The target is UPF0102 protein HNP73_003230, from Alphaproteobacteria.

Target sequence: MFTAQNFQSGIAAEELAARSYRMGGGEIRAMRWRCPEGELDMVVDLPDEIVFVEVKARRHHDPGAVTERQWARIGAAATRYLAEQTDGSRPCRFDLALVDRFGRLERIENARAFDGW

Starting minibinder sequence: EDEEEIEIIMKLLLLLIKALRRLREAEDEDDDDEDGDRDKKRERWRARRLIRFLIRMIIRYIKKIYEREKKEER

Predicted structure:
Amino acid sequence: MFTAQNFQSGIAAEELAARSYRMGGGEIRAMRWRCPEGELDMVVDLPDEIVFVEVKARRHHDPGAVTERQWARIGAAATRYLAEQTDGSRPCRFDLALVDRFGRLERIENARAFDGW
Amino acid sequence: EDEEEIEIIMKLLLLLIKALRRLREAEDEDDDDEDGDRDKKRERWRARRLIRFLIRMIIRYIKKIYEREKKEER
């Protein structure tokens, strides 16, 4: 029997997503980075850009799992991250990593387009 | 409080200036091969994307301050 509880926990889902980004050539800069405005689940350093990844563990993949309010908090946290943890020169994007109850990962790159902010 | 938000706005303005300078530099470079031209197009697109994000976040922080100040005047 597959151990679905491990992948339904936020920590297990984040570790699964982190492995996927590392396999794609990314370096994990931060996990669960917190600031007054919110929290970033994962920050990935790719050659051409910084990727802010929101990880959602659900029974099924739900591309709409992140609400507008949550996106606003993620954007505010990313803003502070850029100002404090980078020299601010690098482009960025926002990805959504969806993990279902079976541990299957779907990555939605550029899940929040900048015209949606 | 307004002081923290103003500090963030100032940092975002500095990042915006940096991003604008990078976009100007990418537009000014002369590139004689197609692979370099494609790389420059992608770099410009990413820079414009960052600029749009920063402008929108700055506006949101300004609106936050404005709405807080308006409520306190009542």

All structures and binding effects described here come from prediction, not from measurement.

The first round pairs two replacements in the binder's first helix, Leu15Phe and Arg22Asn. For binding to the target, the pair is predicted to be detrimental. In the parent (the best design so far, here the starting one), Leu15 rests against the target's Leu82 and Gly88, while Arg22 hydrogen-bonds to the backbone and side chain of its Ser89. The variant cannot be placed reliably, so its new contacts are unknown. Phenylalanine may be too bulky, or asparagine too short to reach the Ser89 loop.

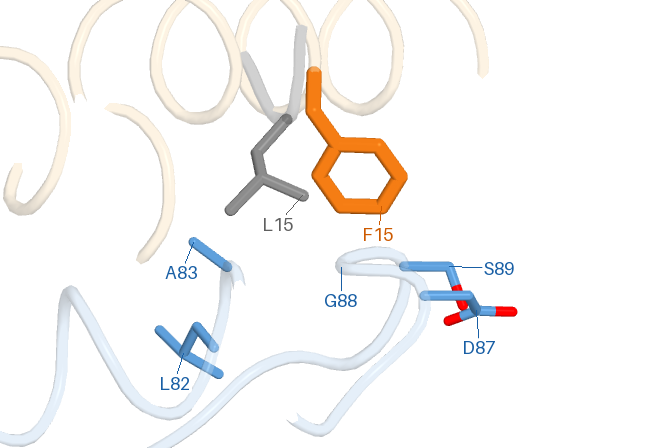
Leu15Phe overlaid on the parent's pose near target Leu82 and Gly88, with the old side chain gray, the new one orange and target residues blue. Dashes in these pictures mark polar contacts in a single prediction; some don't hold up in repeat predictions, and the text doesn't count them.

If we introduce Leu12Lys and Arg49Ile, what we expect to see is looser binding. Leu12 lies against Thr79 on a target helix. Arg49, in the binder's second helix, forms a salt bridge with the target's Glu49, hydrogen-bonds to its Cys92 backbone and touches its Phe114. No dependable pose emerges. Lysine brings charge to a packing site, and isoleucine can make neither of arginine's polar bonds, so either could be responsible.

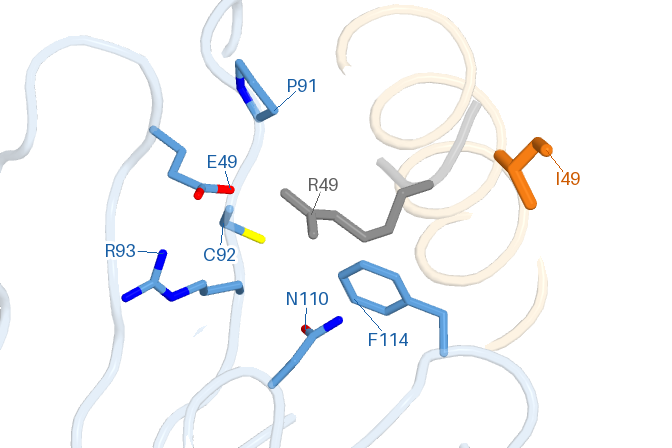
Arg49Ile overlaid on the parent's pose, with target Glu49, Cys92 and Phe114.

The Lys18Gly variant should bind the target less tightly than the parent, according to the prediction. Binder Lys18 donates a hydrogen bond to the backbone of Asp87 in a target loop. Glycine has no side chain to do this and also tends to destabilize helices. Both effects may contribute, though the variant's position is too uncertain to tell.

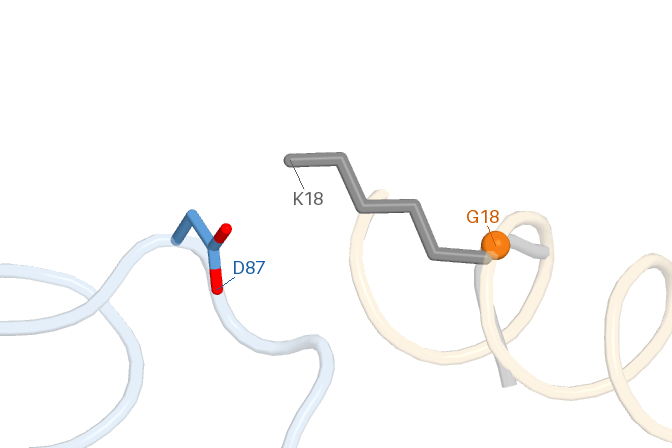
Lys18Gly overlaid on the parent's pose beside target Asp87.

Given Leu12Ile and Leu50Phe, the model would expect diminished binding. The parent's leucines pack against the target's Thr79 and Pro91, respectively. Both replacements stay hydrophobic, yet no clear binding arrangement results. Shape may therefore matter: isoleucine branches next to the backbone, and phenylalanine is larger and more rigid.

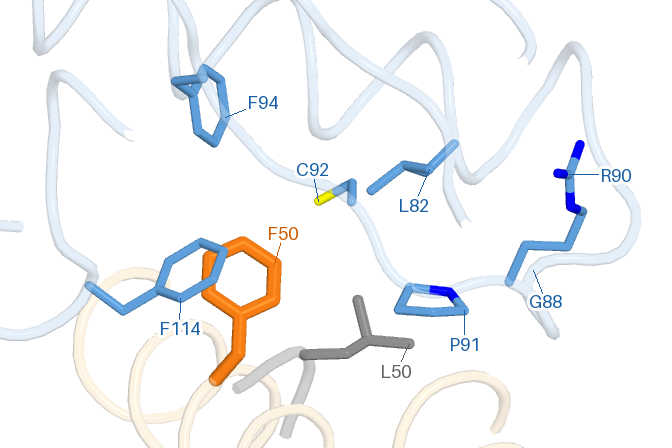
Leu50Phe overlaid on the parent's pose, with target Pro91 and neighboring residues.

Grafting Ile8Thr and Leu15Ile onto the parent is predicted to loosen its grip on the target. Ile8 leans on the target's Arg80, whose long stem offers nonpolar surface despite its charged tip. Threonine would cover less of that surface, while isoleucine at 15 would reshape the contact with target Leu82 and Gly88. With the pose unresolved, these remain possibilities.

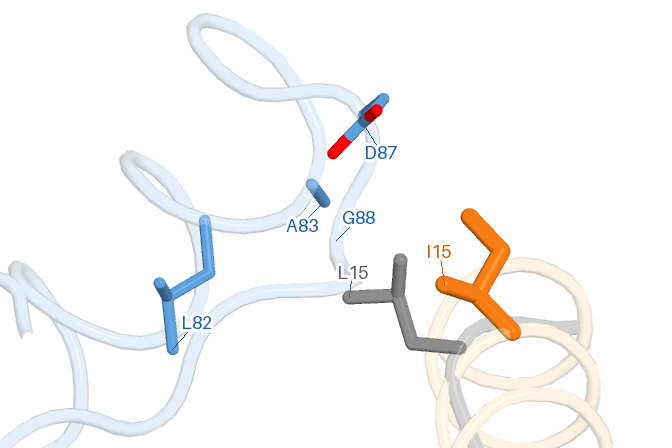
Leu15Ile overlaid on the parent's pose near target Leu82, Ala83 and Gly88.

With Arg60Ala, the modelled complex seems more loosely bound. Binder Arg60 lies against Trp117, the target's C-terminal residue, and hydrogen-bonds to its backbone, but also sits near the like-charged Arg112 of the target. Alanine cannot repel that arginine, but neither can it reach far toward the tryptophan. The variant has no trustworthy placement, and the result suggests that Arg60's contacts outweigh the repulsion in this parent.

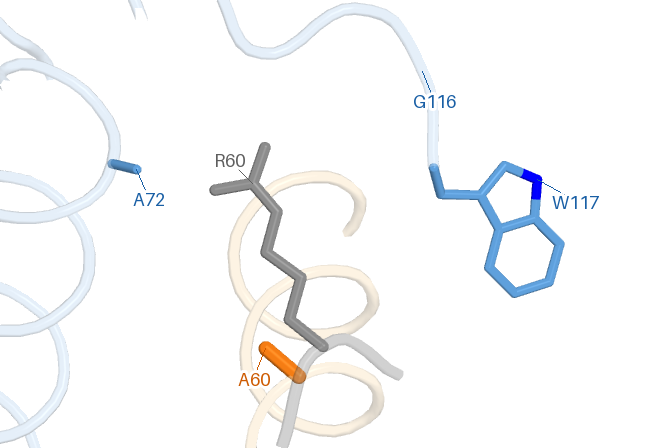
Arg60Ala with target Ala72, Gly116 and Trp117.

For binding to the target, Arg22Asn combined with Met57Tyr is computed to be detrimental. Flexible Met57 touches the target's Thr79 and Trp117, and tyrosine substitutes a rigid ring with a polar tip. Where this variant sits is unclear. Because Arg22Asn also featured in an earlier setback, the cost could lie in shortening the reach to target Ser89, and the tyrosine cannot be judged separately.

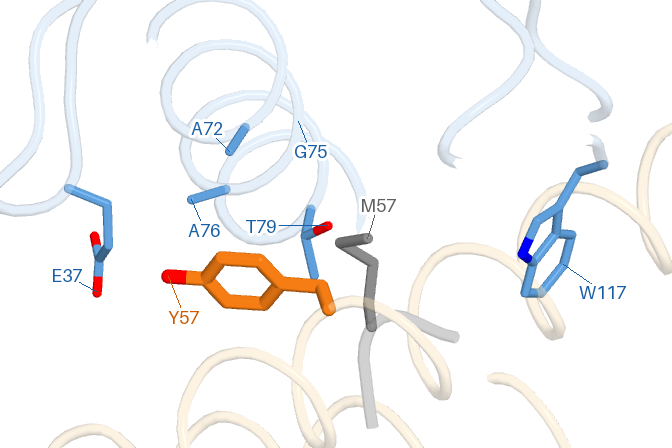
Met57Tyr with target Gly75, Ala76, Thr79 and Trp117.

If we introduce Lys11Arg and Phe53Asp, the prediction is looser binding. Lys11 rests on the target's Ala83, and arginine keeps both its charge and a long stem. Phe53 nestles among the target's Gly75, Leu82, Phe94, Phe114 and Trp117. No convincing pose is found. Aspartate is the likelier cause, since burying a small charged group in a hydrophobic pocket is costly, but the pairing leaves this unproven.

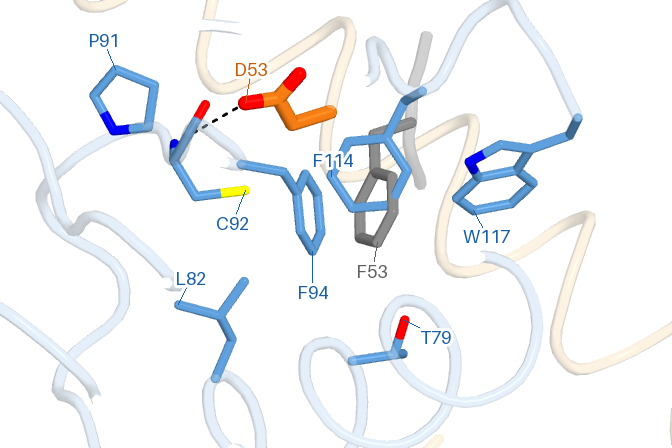
Phe53Asp with target Leu82, Phe94, Phe114 and Trp117.

The variant carrying Glu4Asp and Leu15Ile is expected to bind less tightly than the parent. Binder Glu4 forms a salt bridge with the target's Arg80 while lying near its like-charged Glu37. Aspartate keeps the charge on a shorter arm. The new contacts cannot be established, but Leu15Ile has now accompanied a decline with different partners, which casts suspicion on its fit against target Leu82 and Gly88.

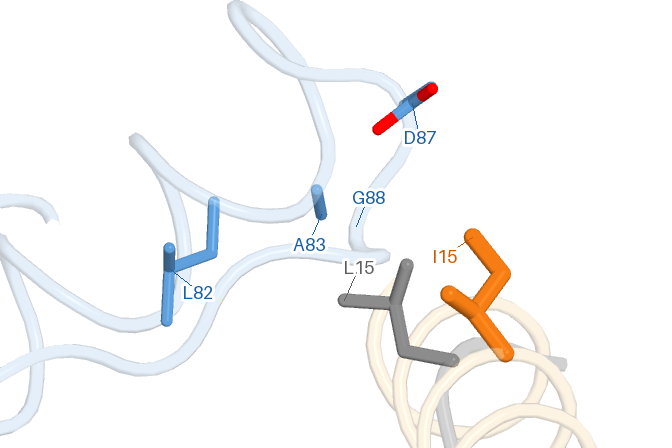
Leu15Ile overlaid on the parent's pose, with target Leu82, Asp87 and Gly88.

Given Arg49Lys and Tyr61Arg, the model would expect weaker binding. Lysine could still pair with the target's Glu49, but it lacks the broad, flat group that may let arginine bond to the target's Cys92 backbone at the same time. Tyr61 hydrogen-bonds to target Glu37, which arginine could in principle also engage. The variant's placement is uncertain, and complementary charge alone appears insufficient for at least one of these sites.

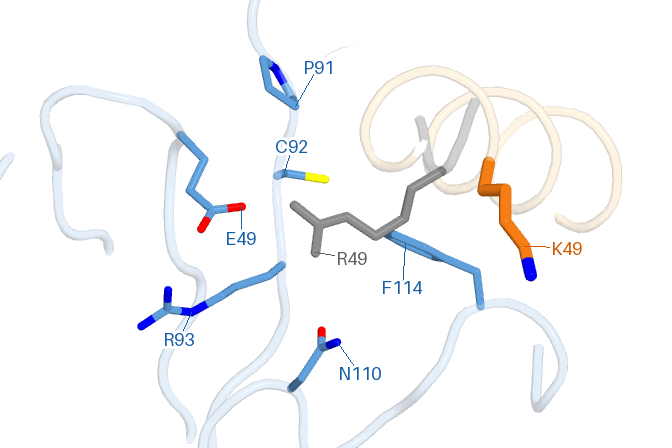
Arg49Lys overlaid on the parent's pose near target Glu49, Cys92 and Arg93.

Grafting Ile8Gln onto the parent loosens its predicted grip. This replacement comes alone, so the effect belongs to position 8, where isoleucine packs against the target's Arg80. The glutamine variant yields no reliable pose. Together with the earlier threonine variant, it suggests that a nonpolar side chain suits this contact better than a polar one.

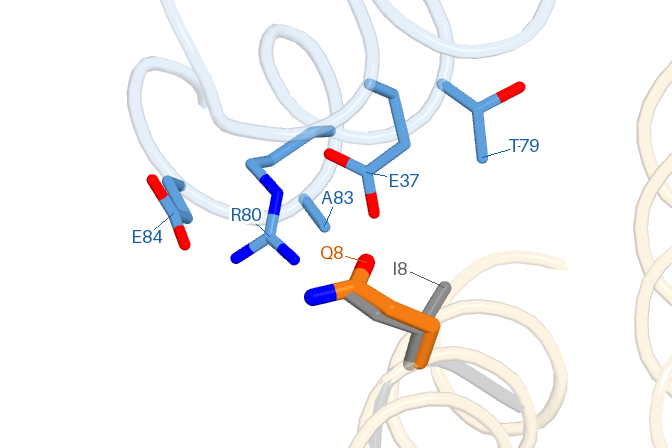
Ile8Gln overlaid on the parent's pose, with target Arg80, Ala83 and Glu84.

With Arg22Gly and Trp45Leu, the complex seems more loosely bound in the prediction. Glycine removes the side chain that bonds to the target's Ser89 and may weaken the binder's first helix. Trp45, in the second helix, only grazes the target's Asn110. Although the variant's contacts are undetermined, the change at 22 seems the more probable cause, as every variant lacking that arginine has fared worse.

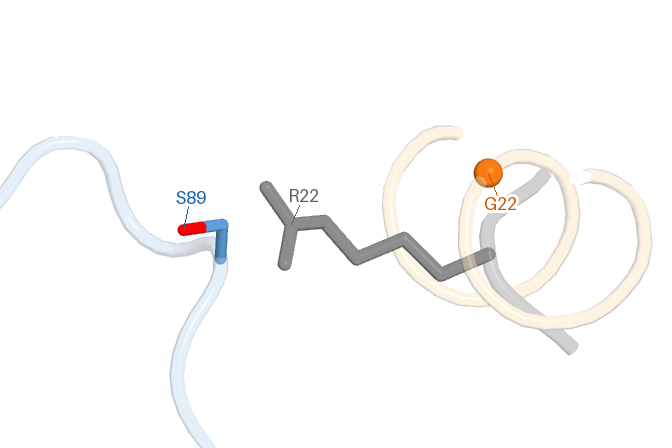
Arg22Gly overlaid on the parent's pose beside target Ser89.

For binding to the target, Arg56Tyr is predicted to be strongly beneficial. Arg56 hydrogen-bonds to the backbone of the target's Phe114 and lies against its Asp115 and Trp117. Tyr56 instead packs against Phe114 and Trp117 and hydrogen-bonds to the target's Arg112. Tyrosine plausibly suits this C-terminal loop because its ring meets aromatic neighbors while its hydroxyl finds a polar partner.

The surrounding interface shifts too. Binder Arg22, Arg49 and Arg52 gain contact with target Pro91, Arg93 and Asp115, respectively, while binder Arg49, Phe53 and Met57 lose contact with target Phe114, Trp117 and Thr79, respectively. This variant becomes the parent.

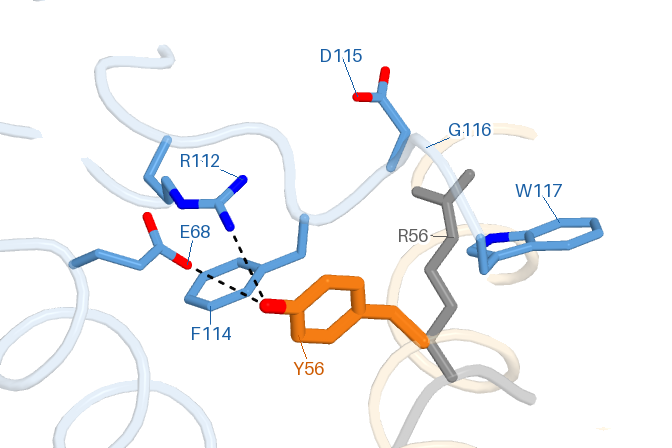
Arg56Tyr with target Arg112, Phe114, Asp115 and Trp117.

If we introduce Glu4Asp and Met57Phe, what we expect to see is tighter binding. In the current parent, Glu4 has no consistent target contact, whereas Asp4 forms a salt bridge with the target's Arg80, albeit near its like-charged Glu37. Met57 touches the target's Gly75 and Ala76, and Phe57 extends this contact to Thr79 and Phe114. Small residues on the target helix probably leave room for a flat ring.

Elsewhere, binder Ile8 regains contact with target Arg80 and binder Phe53 picks up target Ala78 and Thr79, while binder Leu15 and Arg22 slip away from target Ala83 and Pro91, respectively. Neither replacement can take sole credit, and both are carried into the new parent.

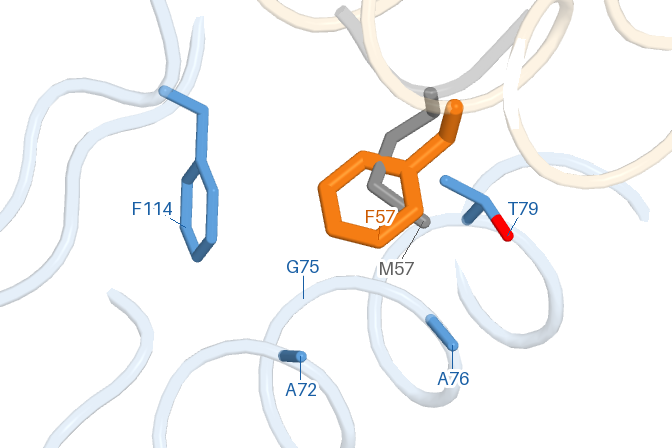
Met57Phe with target Gly75, Ala76, Thr79 and Phe114.

The variant with Phe53Ile and Tyr61His should, by prediction, bind far less tightly than the parent. Phe53 now fills a pocket lined by the target's Gly75, Ala78, Thr79, Leu82, Cys92, Phe94 and Phe114. Tyr61 both touches and hydrogen-bonds to target Glu37. No stable placement is obtained. Isoleucine may underfill the pocket, and the shorter histidine may fall short of the glutamate.

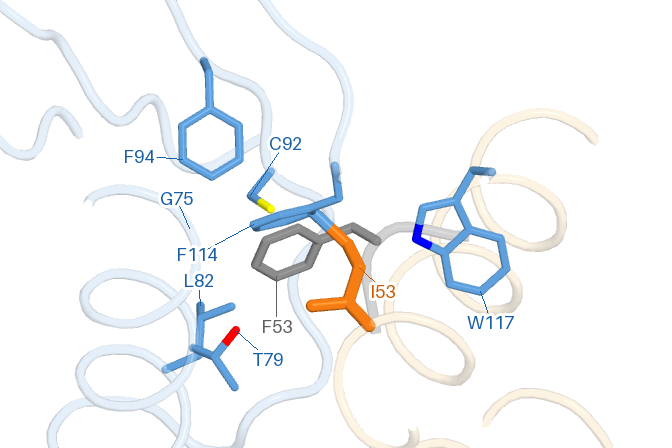
Phe53Ile with target Leu82, Cys92, Phe94 and Phe114.

Given Phe53Tyr and Phe57Tyr, the model would expect greatly diminished binding. Both parent rings pack against the target's Gly75, Thr79 and Phe114, and each replacement adds only a hydroxyl. The resulting pose is unreliable, but a hydroxyl needs space and a hydrogen-bonding partner, and at least one of these closely packed sites may fail to provide them.

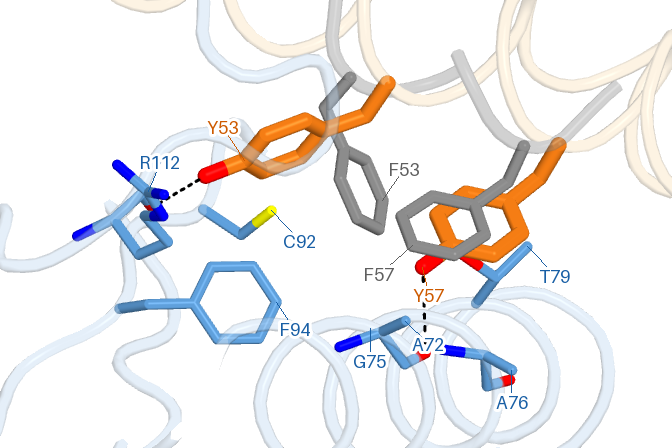
Phe53Tyr and Phe57Tyr with target Gly75, Ala76, Thr79 and Phe94.

Grafting Tyr56Leu onto the parent is predicted to loosen its grip sharply. Tyr56 lies against the target's Phe114, Gly116 and Trp117 and hydrogen-bonds to its Arg112. Leucine offers neither a ring nor a hydroxyl, and the variant cannot be positioned with confidence. Since tyrosine outperforms both arginine and leucine in single replacements, its combination of aromatic surface and hydrogen bonding probably matters, though their shares are unknown.

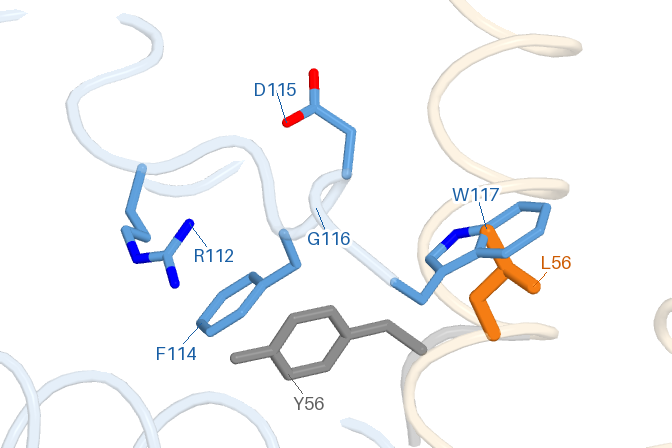
Tyr56Leu overlaid on the parent's pose, with target Arg112, Phe114 and Trp117.

With Leu15Tyr and Phe53Ile, the modelled complex seems far more loosely bound. Tyrosine puts a large, polar-tipped ring where leucine meets the target's Leu82 and Gly88, and isoleucine again removes the ring from the pocket by target Phe94 and Phe114. No well-defined pose results. Phe53Ile is common to both of these large declines with isoleucine, which implicates it without isolating it.

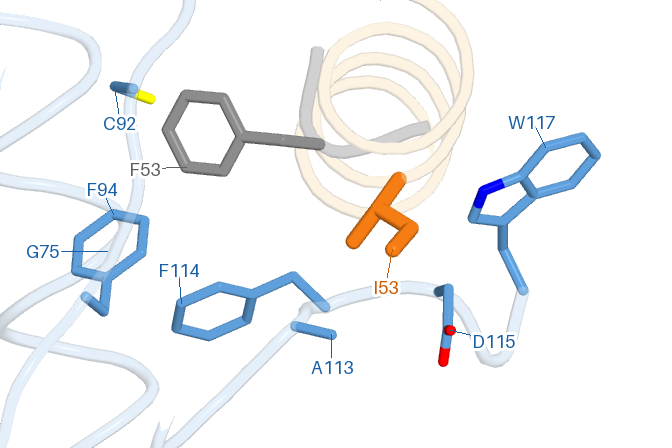
Phe53Ile overlaid on the parent's pose, with target Gly75, Phe94 and Phe114.

The best design overall carries Glu4Asp, Arg56Tyr and Met57Phe. It is predicted to bind far better than the starting design, with a confidently modelled interface.

Final sequence: EDEDEIEIIMKLLLLLIKALRRLREAEDEDDDDEDGDRDKKRERWRARRLIRFLIYFIIRYIKKIYEREKKEER

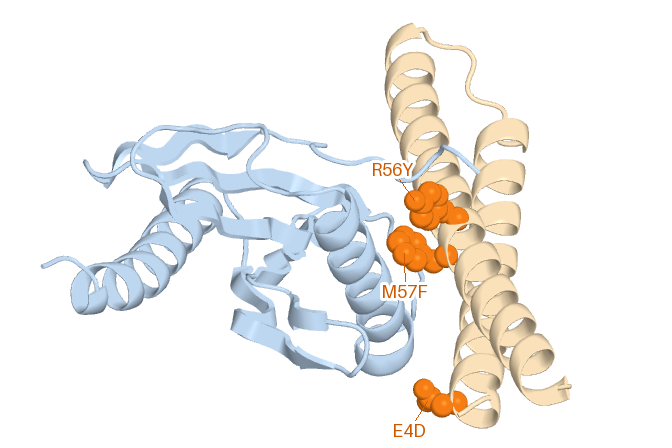
The whole final complex, with the target pale blue, the binder pale orange and side chains that differ from the start as orange spheres.

The predictions favor an aromatic center on the binder's second helix. Phe53 fills the pocket around the target's Leu82, Phe94 and Phe114, and Phe57 covers its Gly75, Ala76 and Thr79. Tyr56, the clearest single gain, joins packing on target Phe114 and Trp117 to a hydrogen bond with target Arg112. Around this center, the favored design has aliphatic side chains: Ile8, Leu12, Leu15 and Leu50 against the target's Arg80, Thr79, Leu82 and Pro91, respectively, and Ile55 and Ile59 against its Trp117.

At the edges, the predictions favor well-placed polar groups. Binder Arg46 and Arg49 meet the acidic patch of target Asp48 and Glu49, Arg22 reaches target Ser89, Asp4 pairs with target Arg80, and Tyr61 bonds to target Glu37. Lys18 and Arg60 are worth keeping because trimming either hurts the starting design, although neither has a steady contact in the final one.

The predictions disfavor polar residues at 8 and leucine at 56. Less certainly, because these changes come only in pairs, they argue against replacing Leu15, Arg22, Arg49 or Phe53, or adding a hydroxyl at 57. Throughout, they favor side chains that match the shape of their site as well as its charge or hydrophobicity.